The target is a VapC toxin family PIN domain ribonuclease from Acidobacteriota: MGPKDQTRALGSSEKVATMILVDSNILIQFSRGDHEAANWLRMSGRSNVLLISVITELELLVGSRDKRHQKEIRTFLSRFPVVDVTPEISRLASKLIEEYYLSHNLQVADSLIAVTALDCGSALATINRKDFRFIDGLRLVDYP

The starting design is a minibinder of 70 residues: NPNKKKLTGPSFGMIEFVLEMTLADGPPNPTPEQKAAAVQEVLRIMRRDGDEPDIVEDARERMREAAGLN

Computed backbone of the complex, before any changes:
């Protein structure tokens, strides 16, 4: 049974927050001082649960300029749940590449991010909707 | 308004934004004591993977300035 899950999930809030996986490009623009990215994170984080893929974590970390910058990135990323690449995500990403690489040039990192959103049941926020919008079942949120 | 162009965006530091997120999780209109507690929470997170005291002290100073603490 799951009566506690149904009761507690609904009884604590009249509104269920949407889960949004945040693509690397939004966080990269934020790290460069982009006001639109900062404002989007601010506003979306108030109403939604923002997640990131471990792929996005890695992409930000390889952008570190020095130890101070790296520590700030780690501290910033600690504010988000990070979704690992599981065996299931790996397998589904392989299938997504087979389906969309030849037709739409789907790239490796994008396949892993898309599958992470699909597997978690989240929407995806990205600056480059055109890189994802052909993927069946993937919900994209408006950015900004 | 073209007269506002010289104020072209927020002062950005990643650690100051983490403080903002931490304060947003708490009550609106935080007191100076609540702001100081949020600063300490961010510093606790920063130290999780190592102390690096000069980096941590720089972050403390930047966060306190952003929060208007003396």
């Amino acid at each position: 049974m799951g009566p506690k899950d149904q009761t507690r999930a609904l009884g604590s809030s009249e509104k269920v927050a949407t889960m949004i996986l945040v693509d690397s490009n939004i966080l990269i623009q934020f790290s460069r001082g982009d006001h639109e990215a900062a404002n989007w994170l601010r506003m979306s984080g108030r109403s939604n649960v923002l997640l990131i893929s471990v792929i996005t974590e890695l992409e930000l970390l390889v952008g570190s300029r020095d130890k101070r910058h790296q520590k700030e990135i780690r501290t910033f990323l600690s504010r988000f749940p990070v979704v690992d690449v599981t065996p299931e995500i790996s397998r589904l990403a392989s299938k997504l590449i087979e389906e969309y690489y030849l037709s739409h040039n789907l790239q490796v990192a994008d396949s892993l991010i898309a599958v992470t959103a699909l597997d978690c049941g989240s929407a995806l926020a990205t600056i480059n909707r055109k890189d994802f919008r052909f993927i069946d079942g993937l919900r994209l949120v408006d950015y900004p | 308004n073209p007269n506002k162009k010289k104020l072209t965006g927020p002062s950005f530091g990643m650690i100051e934004f983490v403080l903002e997120m931490t304060l947003a999780d708490g009550p609106p209109n935080p007191t100076p004591e609540q702001k100081a507690a949020a600063v300490q929470e961010v510093l606790r997170i920063m130290r999780r993977d190592g102390d690096e005291p000069d980096i941590v002290e720089d972050a403390r100073e930047r966060m306190r300035e952003a929060a208007g603490l003396n």

The site is largely helical. The binder's first helix lays Met14, Phe17 and Val18 across a patch formed by the target's Phe30, Leu41, Ile73, Thr75 and Phe76. Around it lie the target's charged Arg42, Arg68, Lys71, Glu72 and Arg79. All structures and outcomes here are computed predictions, with no experimental confirmation.

The first variant carries V18S, in helix 1, and predicted affinity falls sharply. Valine rests against the target's Thr75, Phe76 and Arg79, whereas with serine the binder cannot be placed reliably. A small hydroxyl side chain is probably a poor replacement for that nonpolar bulk.

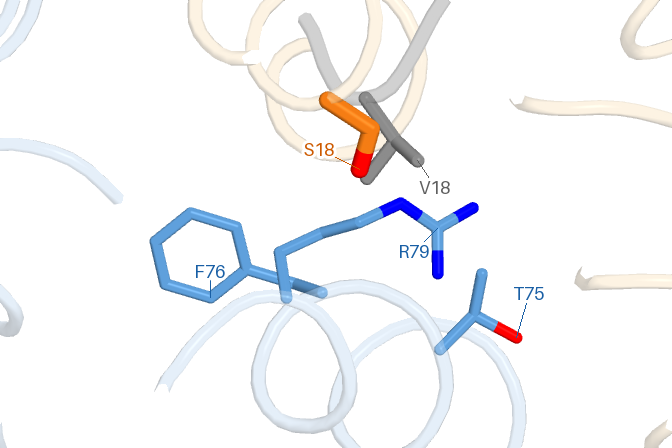
V18S beside target Thr75, Phe76 and Arg79, with the old side chain gray, the new one orange and target residues blue. In every panel, a dashed line is a polar contact in that particular model; the text follows the consensus of the predictions, so the two can differ.

G9D, near the start of helix 1, leaves predicted affinity about the same. Neither glycine nor aspartate makes a lasting contact with the target, so the added charge appears to have little to act on.

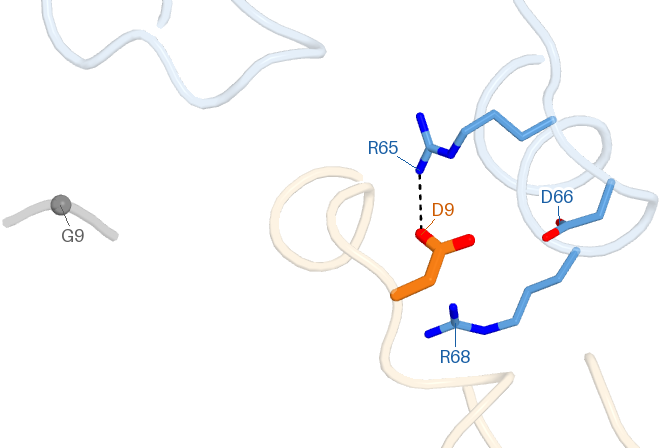
G9D near target Arg65, Asp66 and Arg68, with the old binder laid onto the new pose.

With F12Y, predicted affinity holds level. The helix 1 phenylalanine touches the target's Phe30, Gly33 and His35, while tyrosine keeps none of these contacts steadily. This suggests that they contribute little.

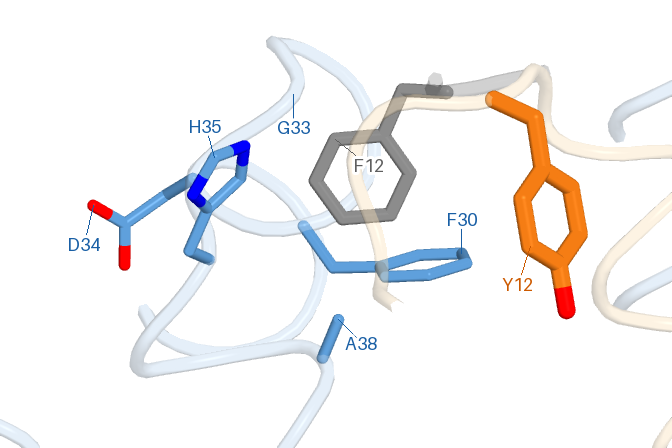
F12Y with target Phe30, Gly33 and His35.

E52Q, in the loop between helices 2 and 3, makes little difference to predicted affinity. Glutamine still lies against the target's Lys71 but, being neutral, gives up the salt bridge. That ion pair seems dispensable, although contacts elsewhere also rearrange.

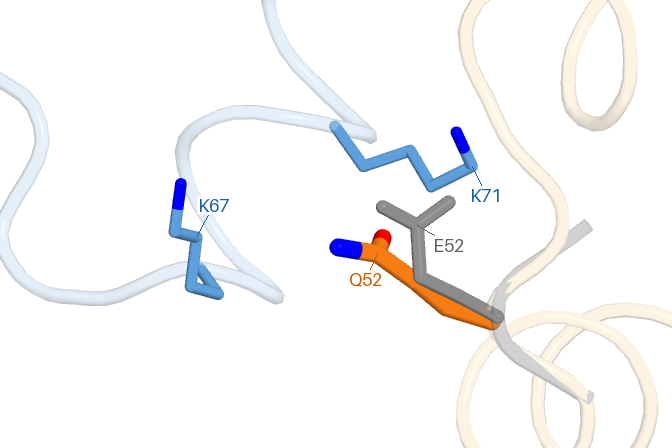
E52Q with target Lys67 and Lys71.

Predicted affinity falls steeply with I45K in helix 2. Isoleucine contacts the target's Thr75, whereas lysine brings a positive charge near the target's Arg79. The binder shifts, and its Met46 and Gly50 lose their backbone hydrogen bonds to the target's Lys71. Repulsion and lost packing may both contribute.

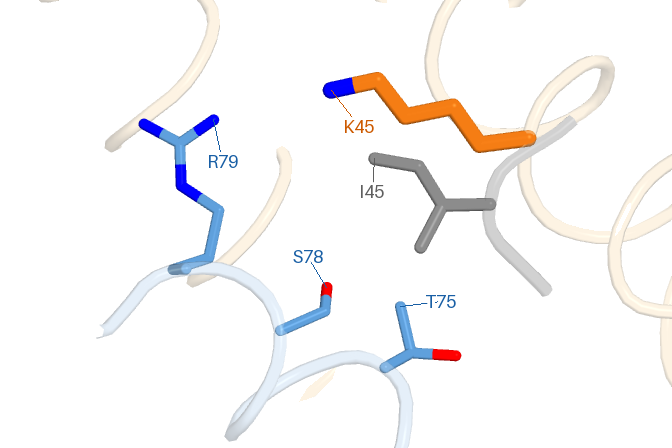
I45K with target Thr75, Ser78 and Arg79.

F17L, in helix 1, brings a large fall in predicted affinity. The phenylalanine ring sits among the target's Phe30, Ala38, Leu41 and Phe76, and leucine yields no dependable binding arrangement. Hydrophobicity alone seems insufficient here without the reach and flat face of a ring.

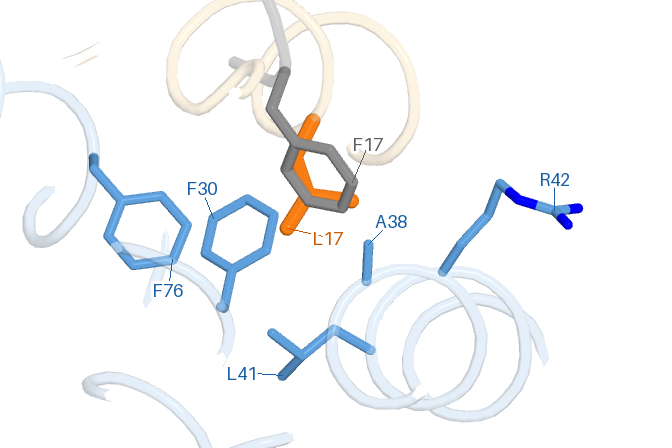
F17L among target Phe30, Ala38, Leu41 and Phe76.

With V18A, predicted affinity falls sharply. Alanine keeps the contact with the target's Arg79 but no longer reaches Thr75 or Phe76. Since alanine is nonpolar, lost volume is the simplest explanation that covers both it and serine.

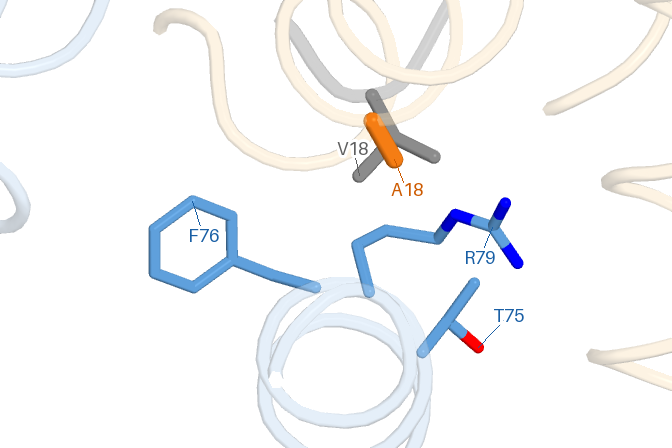
V18A with target Thr75, Phe76 and Arg79.

With F17Y, predicted affinity rises, and this variant becomes the best design so far. Tyrosine retains the ring contacts with the target's Phe30, Leu41 and Phe76, trades Ala38 for Arg42, Arg79 and Phe80, and hydrogen bonds to the backbone of Leu41. The binder also shifts, bringing its Met21 against the target's Gly45 and Arg46. The gain plausibly comes from keeping the ring while extending it with a hydroxyl, though the shift may contribute. Tyr17 is carried forward.

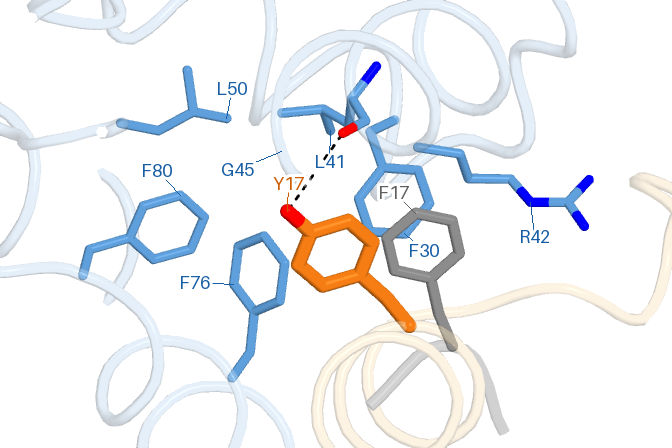
F17Y among target Phe30, Leu41, Arg42, Phe76 and Phe80.

Adding P10F makes predicted affinity fall far below that of the best design so far. Proline, early in helix 1, only grazes the target's His35, and the variant has no reliable placement. So slight a contact does not explain the loss; proline may shape the start of the helix, or phenylalanine may be too bulky.

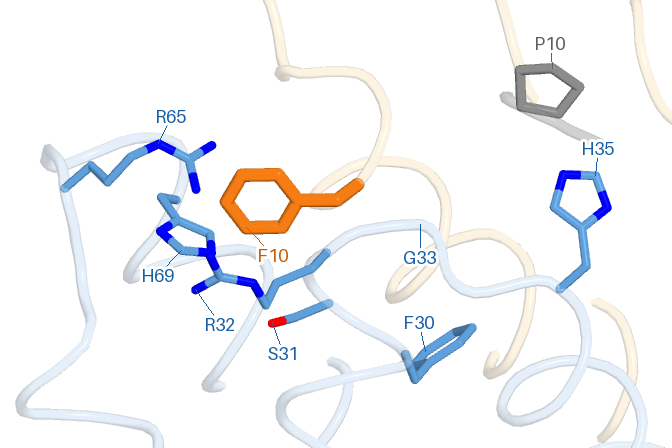
P10F laid onto the earlier pose, near target Arg32, Gly33 and His35.

Predicted affinity falls with M21Q, farther along helix 1. Methionine spans the target's Gly45, Arg46 and Arg79, while glutamine keeps only Arg79. A flexible nonpolar chain probably suits the hydrocarbon portions of these arginines better than an amide does.

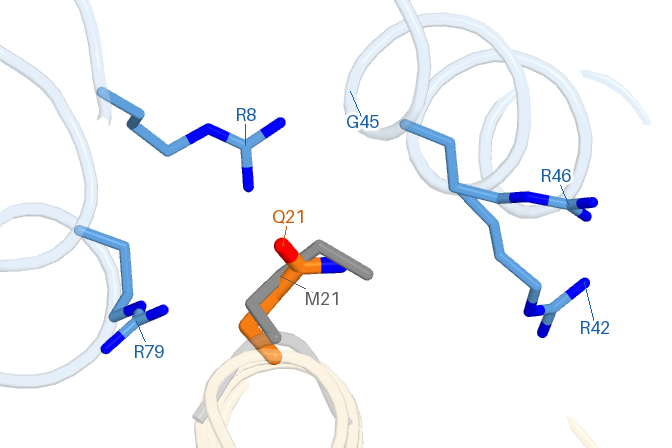
M21Q with target Gly45, Arg46 and Arg79.

Predicted affinity rises with D51L, in the loop after helix 2. Aspartate has no stable partner, but leucine settles against the target's Lys71 and Glu72. As the binder shifts, its Lys5 and Leu7 reach the target's Arg68 and Glu72, respectively, while its Phe12 and Ile15 lose contacts. Charged residues have nonpolar stems, and covering them is a likely source of the gain. The best design so far now carries F17Y/D51L.

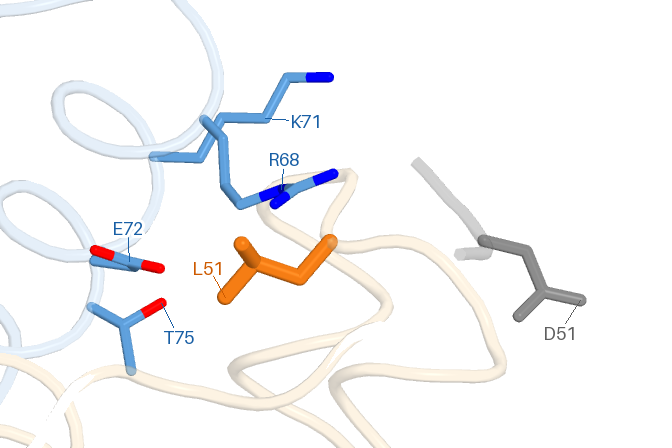
D51L with target Arg68, Lys71 and Glu72, the old binder laid onto the new pose.

On this background, T22W leaves predicted affinity essentially unchanged. Threonine and tryptophan both merely brush the target's Arg79 from helix 1. The binder's Tyr17 regains its hydrogen bond to the target's Leu41, which is not steady in the best design so far, yet no clear benefit follows.

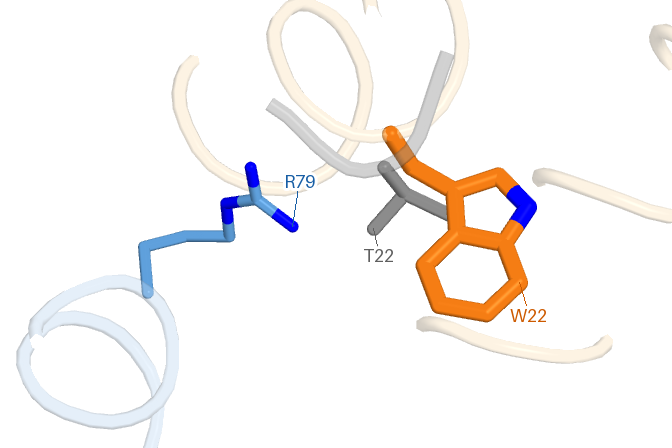
T22W beside target Arg79.

D49M, in helix 2, produces a steep fall in predicted affinity. Aspartate lies against the target's Arg74 and hydrogen bonds to both the side chain and backbone of Thr75. With methionine, no convincing complex emerges, probably because it cannot replace those bonds. Unlike the binder's former Asp51, this aspartate has specific polar partners.

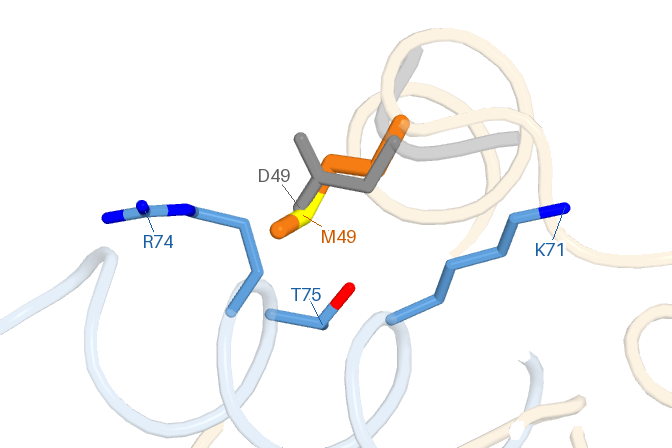
D49M laid onto the earlier pose, with target Lys71, Arg74 and Thr75.

Predicted affinity stays about level with A24F, late in helix 1. Alanine makes no consistent contact, whereas phenylalanine reaches the target's Gln6, Ala9 and Arg46, with a backbone hydrogen bond to Arg8. The contacts alone do not explain why this added surface brings no gain.

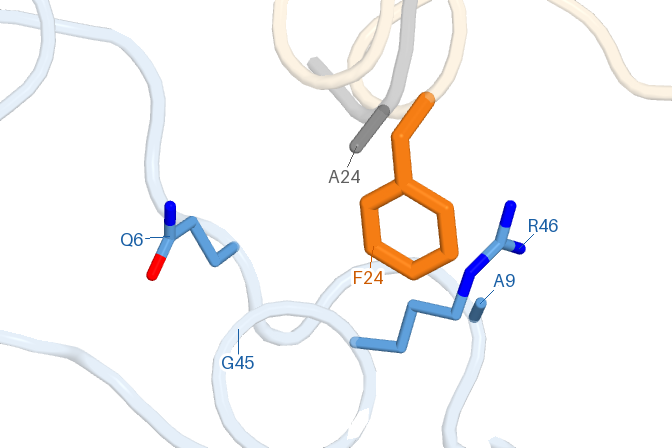
A24F with target Gln6, Ala9, Gly45 and Arg46.

V18A is next made on the F17Y/D51L background, and predicted affinity falls. Alanine again loses the target's Thr75 and Phe76 while keeping Arg79. The penalty is smaller than before, perhaps because the rest of the interface now offers more support.

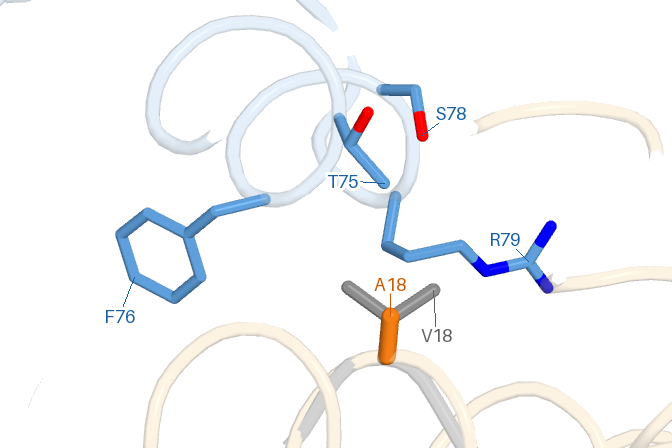
V18A with target Thr75, Phe76, Ser78 and Arg79.

A67L has no appreciable effect on predicted affinity. This helix 3 position lies away from the target, and neither side chain makes a steady contact with it.

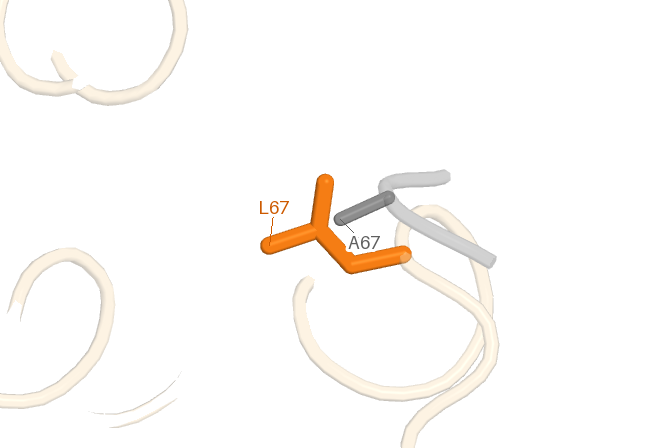
A67L, with no target residue close enough to be drawn.

With G13A, predicted affinity is much the same. Glycine in helix 1 skims the target's Phe30 and Arg42, and alanine rests against Phe30. There appears to be room for a methyl group, but little reward.

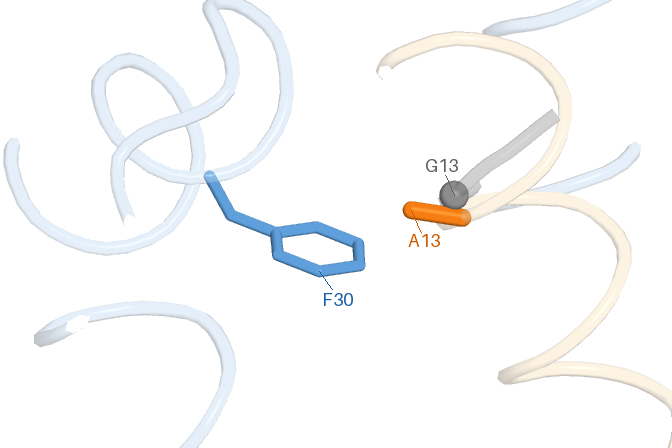
G13A beside target Phe30.

I55H, in helix 3, makes predicted affinity fall sharply. Isoleucine leans on the target's Arg68, while histidine finds no lasting partner. The binder shifts, losing the salt bridge from its Glu52 to Arg68, and its Tyr17 and Leu51 leave the target's Phe30 and Glu72, respectively. The branched nonpolar side chain may help to position the whole interface.

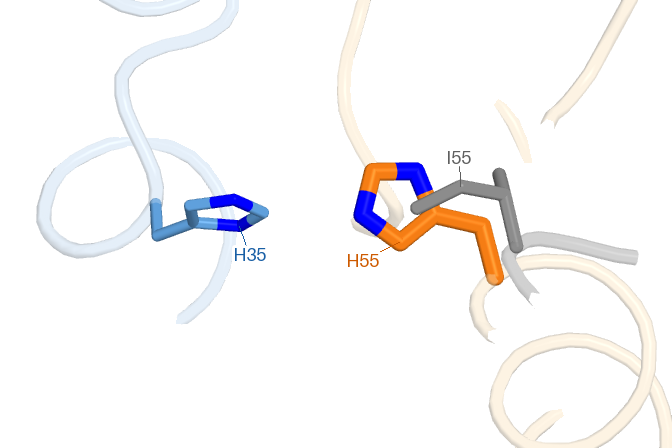
I55H with target His35, the old binder laid onto the new pose.

For G50A, in the loop after helix 2, predicted affinity falls a long way. The glycine backbone hydrogen bonds to the target's Lys71, and the alanine variant cannot be placed with confidence. Glycine permits backbone angles that alanine disfavors, so the methyl may distort the loop or crowd the target.

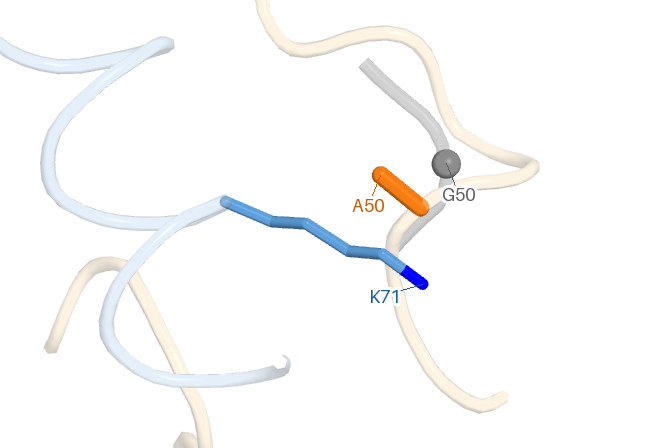
G50A laid onto the earlier pose, beside target Lys71.

The best design overall carries F17Y/D51L, with a confidently modelled interface and predicted affinity far above that of the start: NPNKKKLTGPSFGMIEYVLEMTLADGPPNPTPEQKAAAVQEVLRIMRRDGLEPDIVEDARERMREAAGLN

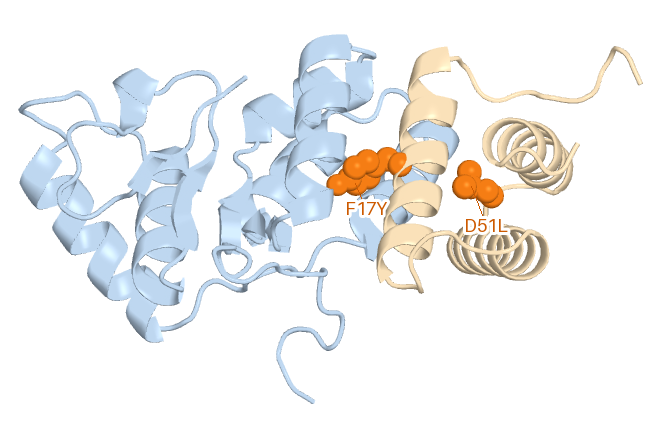
The final complex, with the target pale blue, the binder pale orange and the F17Y/D51L side chains as orange spheres.

The predictions favor a binder whose first helix covers the target's Phe30, Leu41 and Phe76. Binder position 17 calls for an aromatic ring, with tyrosine the best tried, although its hydrogen bond does not persist in the final design. Position 18 favors the nonpolar bulk of valine, and position 21 favors methionine over glutamine. The binder's Met14 also covers this patch, and its Glu16, Glu20 and Asp25 pair with target arginines, but no variant tests them.

Along the target's stretch from Arg68 to Thr75, the predictions favor aliphatic side chains at binder positions 45, 51 and 55, a hydrogen-bonding aspartate at 49 and glycine at 50. They argue against shrinking positions 17 or 18, replacing the binder's Pro10 with a bulky ring, or placing a positive charge near the target's Arg79. Extra bulk at binder positions 22, 24 and 67 brings no predicted gain.